Side-chain recognition between a minibinder and a GIY-YIG domain protein

The target is a GIY-YIG domain-containing protein from Flavobacteriaceae, possibly a single domain of a longer chain. Its binding site is largely helical, with a hydrophobic patch among charged, mostly basic residues.

Target sequence: MNFTTYIIYSKTLNRYYVGSTENIDTRLLRHNNGNGSTYTKKANDWVLKWQRDFKTRLEAVSFELLIKRKKSRKYIEYLISTGIQE

Starting minibinder, 94 residues: SEEERAEDLIDSKKEILARLIDLWEQARTLDDITKTMQVMEEVLEDLQALEEEVEREMSEENAQKVKEVISSASSTIRKMHSDLQRKKRELAAQ

This is the structural model for those sequences.
């Protein structure tokens, strides 16, 4: 079983959202159906731009927090540009 | 808007707390406990920094709303951290 850290993007909002999940397909559907978070409910055009799989929930949550702590759109765009985890 | 930003911060911190609760419930080995405690410590540092930021940058009303969530989340995280510290000591004594 894999745990995934992901970055999604809304063109409508021109904004990124970072999260983690055990099932990225289900989670993305929930974001786009307004069943995600208060933040992601503001749009329905969220698309997956980046993901990285981990063996443990702890690793995935830790990486999510690392990205959030940087507070850097530049860093998010760097991760997306590498495509390493695609 | 500043009010929307405050609501987004509140929701984000509640999501992080929920994930920490899941980790706390599932931590069983010394390694998992140690790593989970470290994540909790990092989140507590982030919450303290956020509290200072909102006091500096937001209206008193919106800062108060965010600080109440920070206080509640921090209290819960410290309680879980203490519980894990106790379990860590018990496992190390075996």
């Amino acid at each position: 079983m894999n745990f995934t850290t992901y970055i999604i993007y809304s063109k409508t909002l021109n904004r990124y959202y970072v999260g983690s999940t055990e099932n990225i397909d289900t989670r993305l559907l929930r974001h786009n159906n307004g069943n995600g978070s208060t933040y992601t409910k503001k749009a329905n055009d969220w698309v997956l731009k980046w993901q990285r799989d981990f063996k443990t929930r702890l690793e995935a949550v830790s990486f999510e927090l690392l990205i959030k702590r940087k507070k850097s759109r530049k860093y998010i765009e760097y991760l997306i540009s590498t495509g390493i985890q695609e | 808007s500043e009010e929307e930003r405050a609501e987004d911060l509140i929701d984000s911190k509640k999501e992080i707390l929920a994930r920490l609760i899941d980790l706390w419930e599932q931590a069983r080995t010394l390694d998992d406990i140690t790593k989970t405690m470290q994540v909790m410590e990092e989140v507590l540092e982030d919450l303290q920094a956020l509290e200072e930021e909102v006091e500096r940058e937001m209206s008193e009303e919106n800062a108060q709303k965010v600080k109440e969530v920070i206080s509640s989340a921090s209290s819960t995280i410290r309680k879980m951290h203490s519980d894990l510290q106790r379990k860590k000591r018990e496992l190390a004594a075996q």

All structures and outcomes described here come from computation, with no experimental measurement.

The patch consists of target Leu58, Val61 and Leu65. It meets Ile16, Arg19 and Leu23 from the binder's first helix, and Lys35 and Val43 from its second. Around it, binder carboxylates pair with target Lys42, Arg69 and Lys71. Each trial mutates the template, meaning the best binder so far, and is compared with it.

1. R19P+E53R leaves predicted binding about the same, and the template is kept. Binder Arg19 hydrogen-bonds to target Ser20, lies against Val61 and pairs with Glu64, but is near the like charge of Arg27. Proline instead rests on target Glu64 and Leu65. In the second helix, Arg53 gives up the salt bridge to target Lys71, which now hydrogen-bonds to binder Ser12. Relief of repulsion may offset the lost contacts.

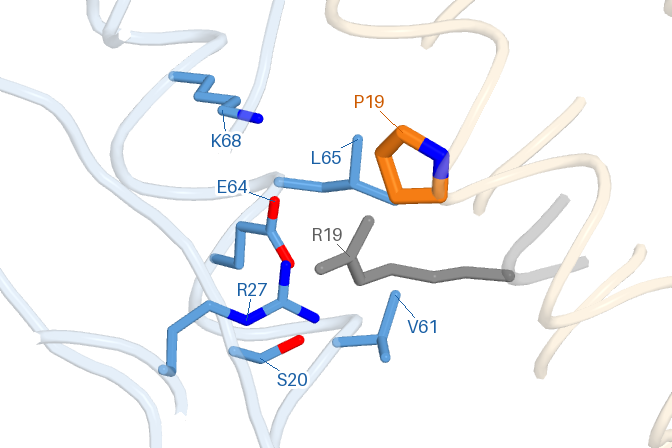
R19P, with the old side chain gray, the new one orange, and target Ser20, Arg27, Val61, Glu64, Leu65 and Lys68 blue. Dashes in these pictures mark polar contacts in a single prediction; the description keeps to bonds found in a majority of the models.

2. V43K lowers predicted affinity. The valine contacts target Leu65, whereas the lysine variant cannot be placed reliably. A positive charge is probably ill suited to a nonpolar spot with basic neighbours.

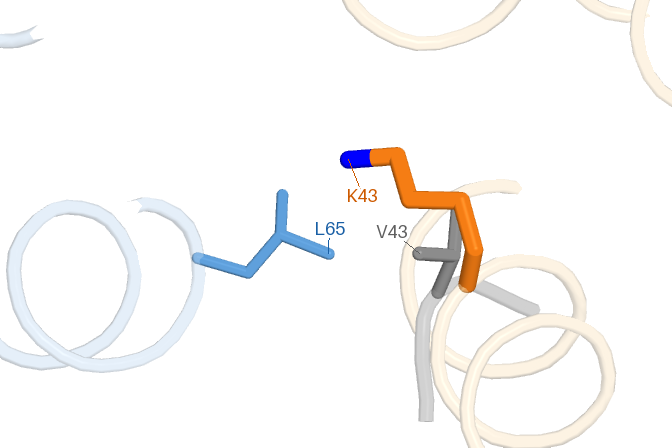
V43K beside target Leu65.

3. D8F is predicted to be harmful. Early in the first helix, binder Asp8 lies against target Tyr39 and forms a salt bridge with Lys42. Phenylalanine cannot make that charge pair, a plausible cause, although the variant's binding geometry is uncertain.

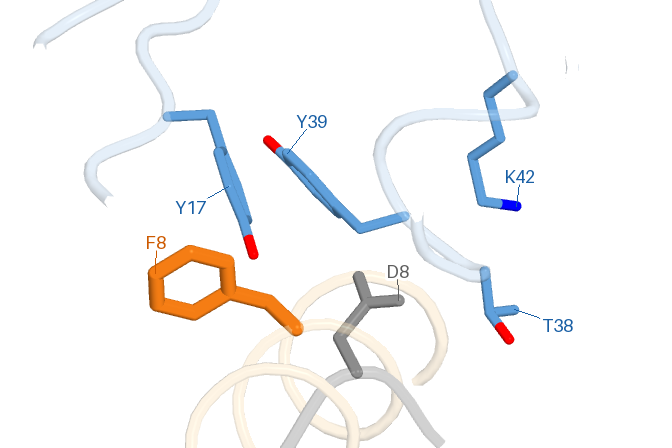
D8F with target Tyr17, Thr38, Tyr39 and Lys42.

4. With R19V+K35R, predicted binding is weaker. Valine removes the charge that pairs with target Glu64, while arginine replaces a lysine resting on target Leu58. No dependable model of the complex emerges, and the loss cannot be assigned to either mutation.

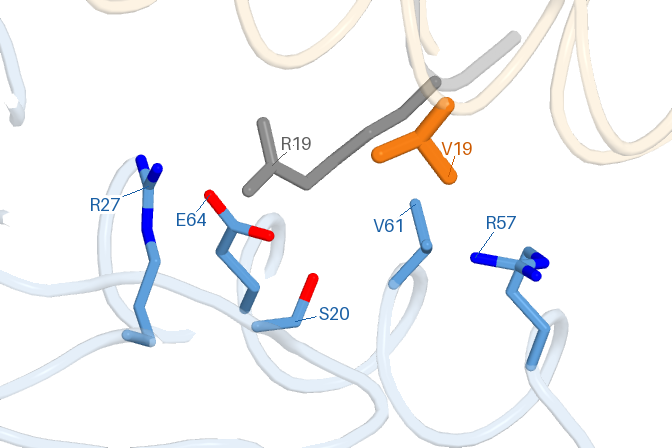
R19V with target Ser20, Arg27, Arg57, Val61 and Glu64.

5. I16N+E42M makes predicted binding much stronger and gives a new template. Binder Asn16 keeps the contact that isoleucine makes with target Leu65. Binder Met42 trades glutamate's salt bridge to target Arg69 for packing against both Arg69 and Leu65. Methionine can cover the aliphatic stem of an arginine as well as a leucine, which may help, but the two mutations share the credit.

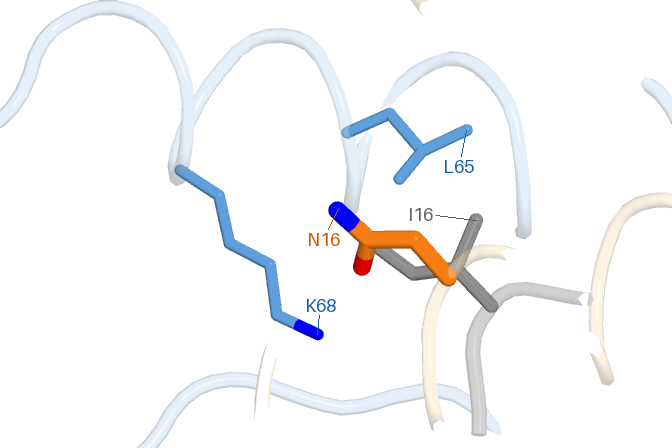
I16N with target Leu65 and Lys68.

6. On introducing V43M, the modelled interface deteriorates sharply. The template's valine only grazes target Leu65. Methionine engages it more fully, but binder Met42 loses its own contact there, suggesting that the adjacent methionines compete for one surface.

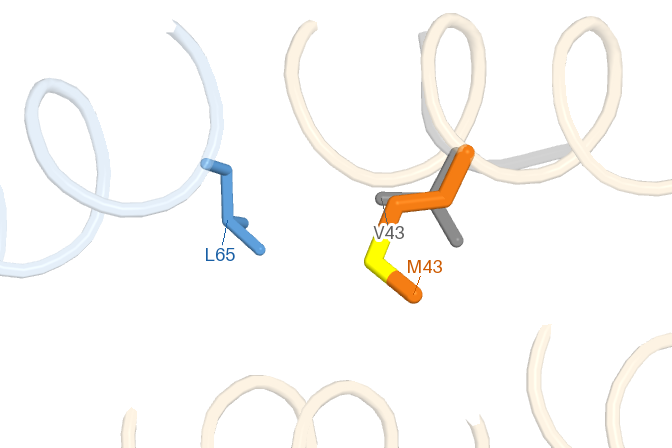
V43M beside target Leu65.

7. L23I raises predicted affinity and is carried forward. Both isomers at this first-helix position sit against target Arg57, Leu58 and Val61, so the contacts do not explain the gain. Branching closer to the backbone may simply fit this surface better.

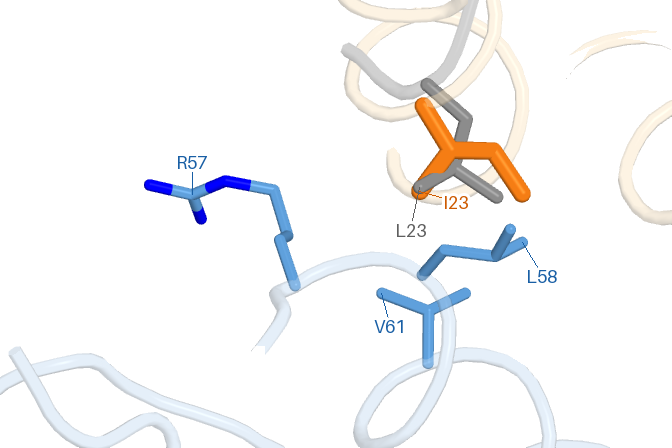
L23I with target Arg57, Leu58 and Val61.

8. Predicted affinity is much lower with R19S+M42R. Binder Ser19 still reaches target Val61 but loses arginine's packing and salt bridge with Glu64. In this template, Met42 spans target Leu65, Leu66 and Arg69, whereas its replacement scarcely meets Arg69, perhaps because like charges repel. Either change could account for the decline.

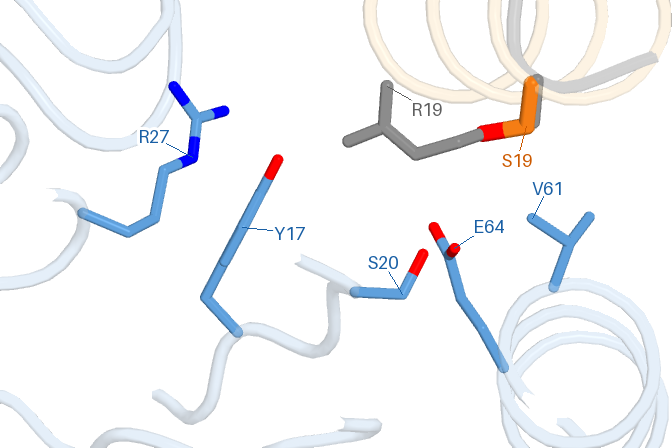
R19S with target Tyr17, Ser20, Arg27, Val61 and Glu64.

9. I23K+D32L is predicted to be very harmful. Binder Ile23 covers target Arg57, Leu58 and Val61, while Asp32, in the binder's second helix, just brushes Leu58. The variant has no trustworthy placement. A lysine facing hydrophobic residues and an arginine is a likely liability, though it is not tested alone.

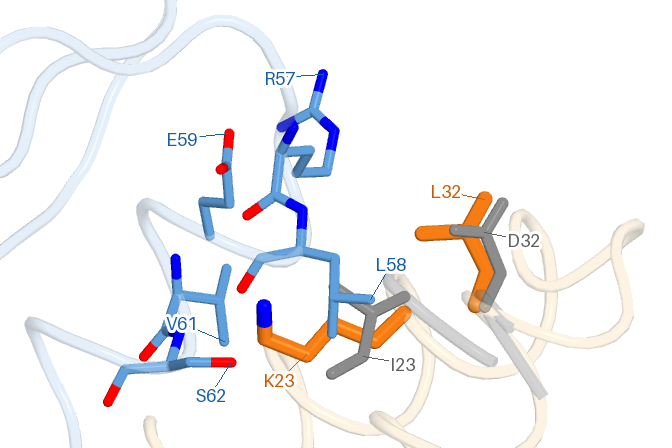
I23K+D32L laid onto the template's pose, with target Arg57, Leu58, Glu59, Val61 and Ser62.

10. D32M+V39T greatly weakens predicted binding. Both second-helix positions begin with marginal contacts and gain closer ones: Met32 settles on target Leu58, and Thr39 hydrogen-bonds to target Ser62. Elsewhere, binder Asn16 loses its hydrogen bond to target Lys68. The new contacts may come at the price of a shifted fit or of removing water from a hydroxyl group.

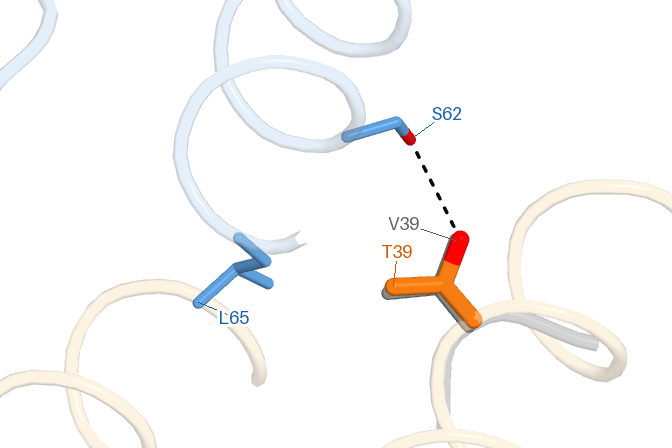
V39T with target Ser62 and Leu65.

11. With D22S+V43Q, the modelled interface improves, and this variant becomes the template. Binder Ser22, in the first helix, stays peripheral, skimming target Val61 as well as Arg57. Binder Gln43 lies against target Leu65, which valine hardly reaches, although binder Met42 leaves that leucine and binder Glu45 loses a salt bridge to target Arg69. Glutamine may cover the patch while keeping its amide in water, but its contribution is not isolated.

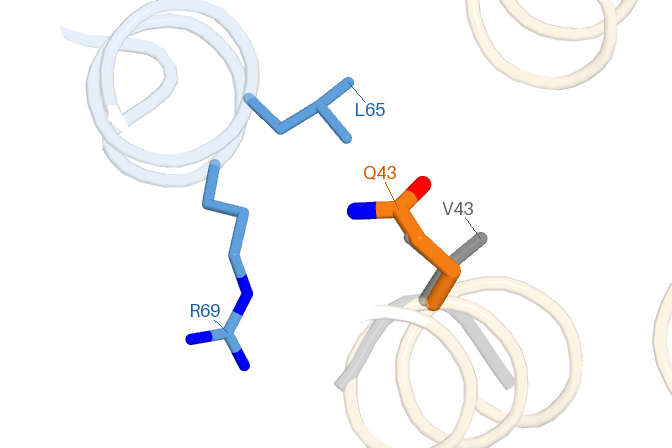
V43Q with target Leu65 and Arg69.

12. M42N is predicted to be harmless, with no gain to carry forward. Asparagine contacts target Arg69 as methionine does. Binder Gln26 gains packing and a hydrogen bond with target Arg57, while binder Gln43 parts from target Leu65, and these shifts may cancel.

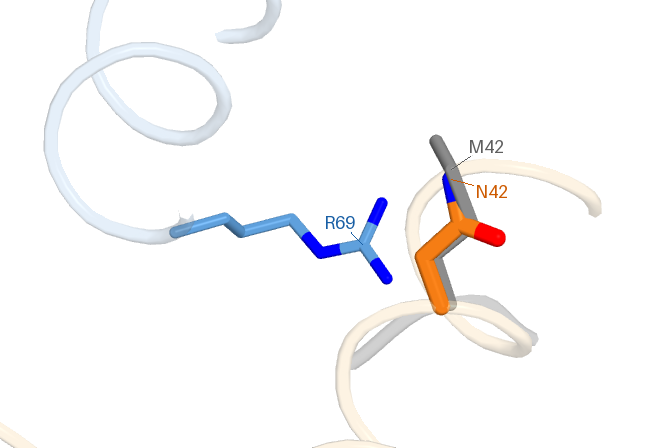
M42N beside target Arg69.

13. Predicted binding is far weaker with Q43Y. Glutamine rests on target Leu65, but the tyrosine variant's position on the target is unresolved. A large, rigid ring may be hard to accommodate here.

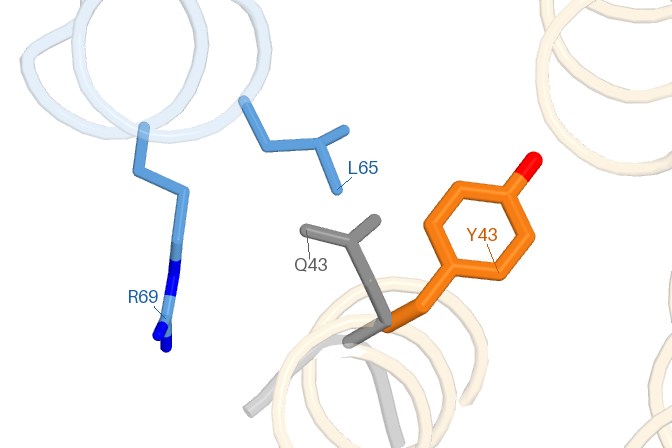
Q43Y with target Leu65 and Arg69.

14. K35G leaves predicted affinity essentially unchanged, and the template stands. Glycine retains only a trace of lysine's contact with target Leu58, and binder Asp32 also loses its packing there. Binder Arg19 gains a hydrogen bond to target Tyr17. Either that compensates, or these second-helix contacts contribute little.

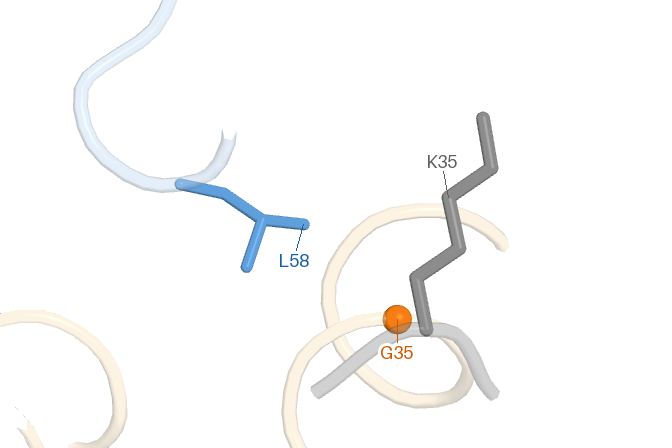
K35G beside target Leu58.

15. With M42A, the modelled interface holds about level, and the mutation is not adopted. Alanine hardly reaches target Arg69, against which methionine lies, and binder Glu15 loses a hydrogen bond to target Ser37. In this template, a long side chain at binder position 42 appears dispensable.

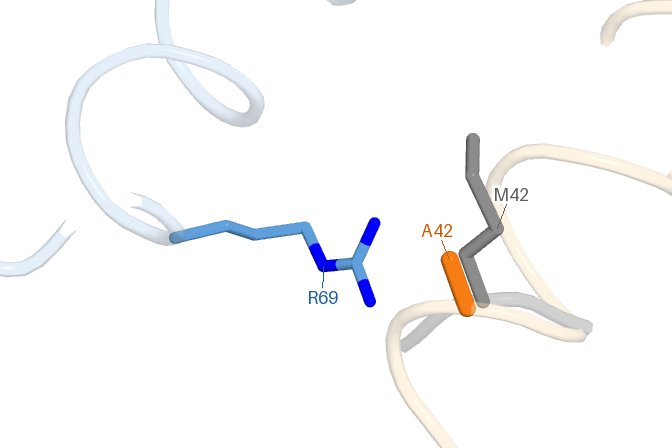
M42A beside target Arg69.

16. Q26S+Q43Y lowers predicted affinity steeply. Binder Gln26 lightly contacts target Arg57 and binder Gln43 covers target Leu65, but neither replacement keeps a persistent contact. Binder Glu15 also loses its packing against target Tyr17. Since Q43Y alone has a similarly large effect in trial 13, tyrosine is the probable cause.

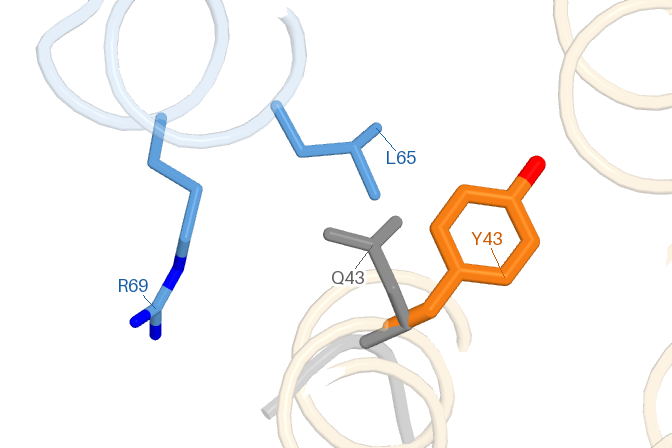
Q43Y with target Leu65 and Arg69.

17. N16V+Q26E is predicted to be neutral, so the template remains. Binder Val16 preserves the contact with target Leu65 but lacks asparagine's hydrogen bond to Lys68. Further along the first helix, Glu26 gains packing and a salt bridge with target Arg57. That pairing may balance both the missing bond and the loss of contact between binder Gln43 and target Leu65.

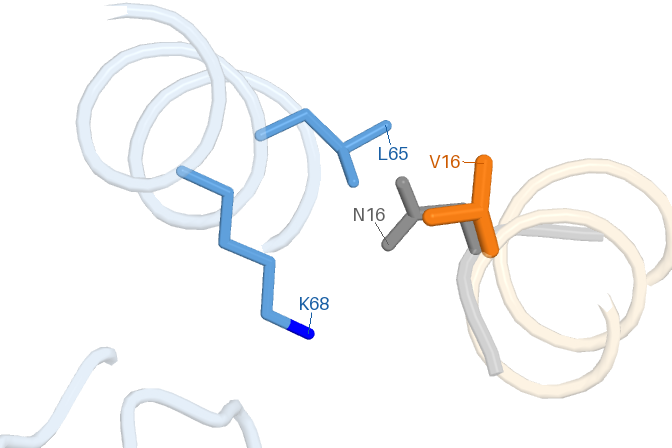
N16V with target Leu65 and Lys68.

18. With N16H, the modelled interface deteriorates greatly. Histidine lies against target Leu65 and Lys68 without asparagine's hydrogen bond to the lysine. Valine also lacks that bond and is tolerated alongside Q26E, so the ring's bulk or shape may add to the penalty.

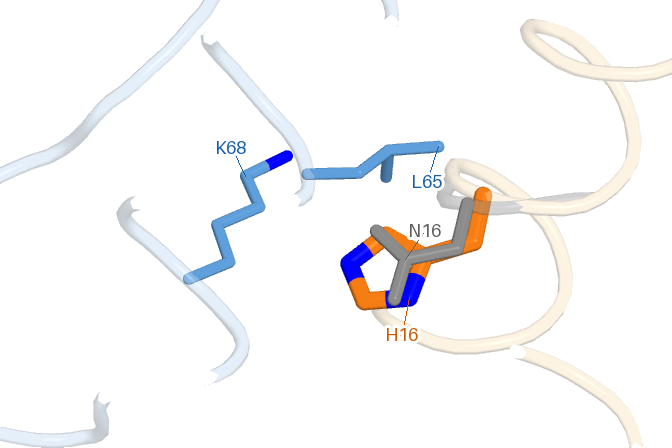
N16H with target Leu65 and Lys68.

The best design overall is that of trial 11, carrying I16N+D22S+L23I+E42M+V43Q. Its predicted binding is much stronger than that of the starting design, and its interface is modelled with confidence.

Final sequence: SEEERAEDLIDSKKENLARLISIWEQARTLDDITKTMQVMEMQLEDLQALEEEVEREMSEENAQKVKEVISSASSTIRKMHSDLQRKKRELAAQ

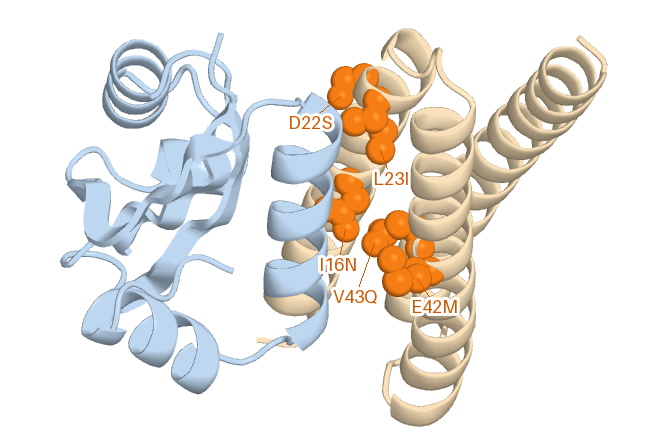
The whole final complex, with the target pale blue, the binder pale orange, and side chains that differ from the start as orange spheres.

The predictions favor a binder that covers target Leu58, Val61 and Leu65 with closely fitting side chains and meets the basic rim with acids. At binder position 23, isoleucine is preferred to leucine. Beside target Leu65, the favored design uses amides, each introduced with a second mutation: Gln43, and Asn16, which also hydrogen-bonds to target Lys68. Binder Asp8, Glu15 and Asp46 pair with target Lys42, Lys68 and Arg69, respectively, though only Asp8 is probed by mutation. Binder Arg19 pairs with target Glu64 and is reasonable to keep, even though one proline variant does as well. Binder positions 35 and 42 are more permissive, the first accepting glycine and the second asparagine or alanine.

The predictions disfavor phenylalanine at binder position 8, histidine at 16, and lysine, methionine or tyrosine at 43. Evidence from paired mutations also cautions against positive charge at 23 or 42, valine or serine at 19, leucine or methionine at 32, and threonine at 39. Added contact alone does not assure higher predicted affinity, which appears to depend on each side chain's shape, charge and fit with its neighbours.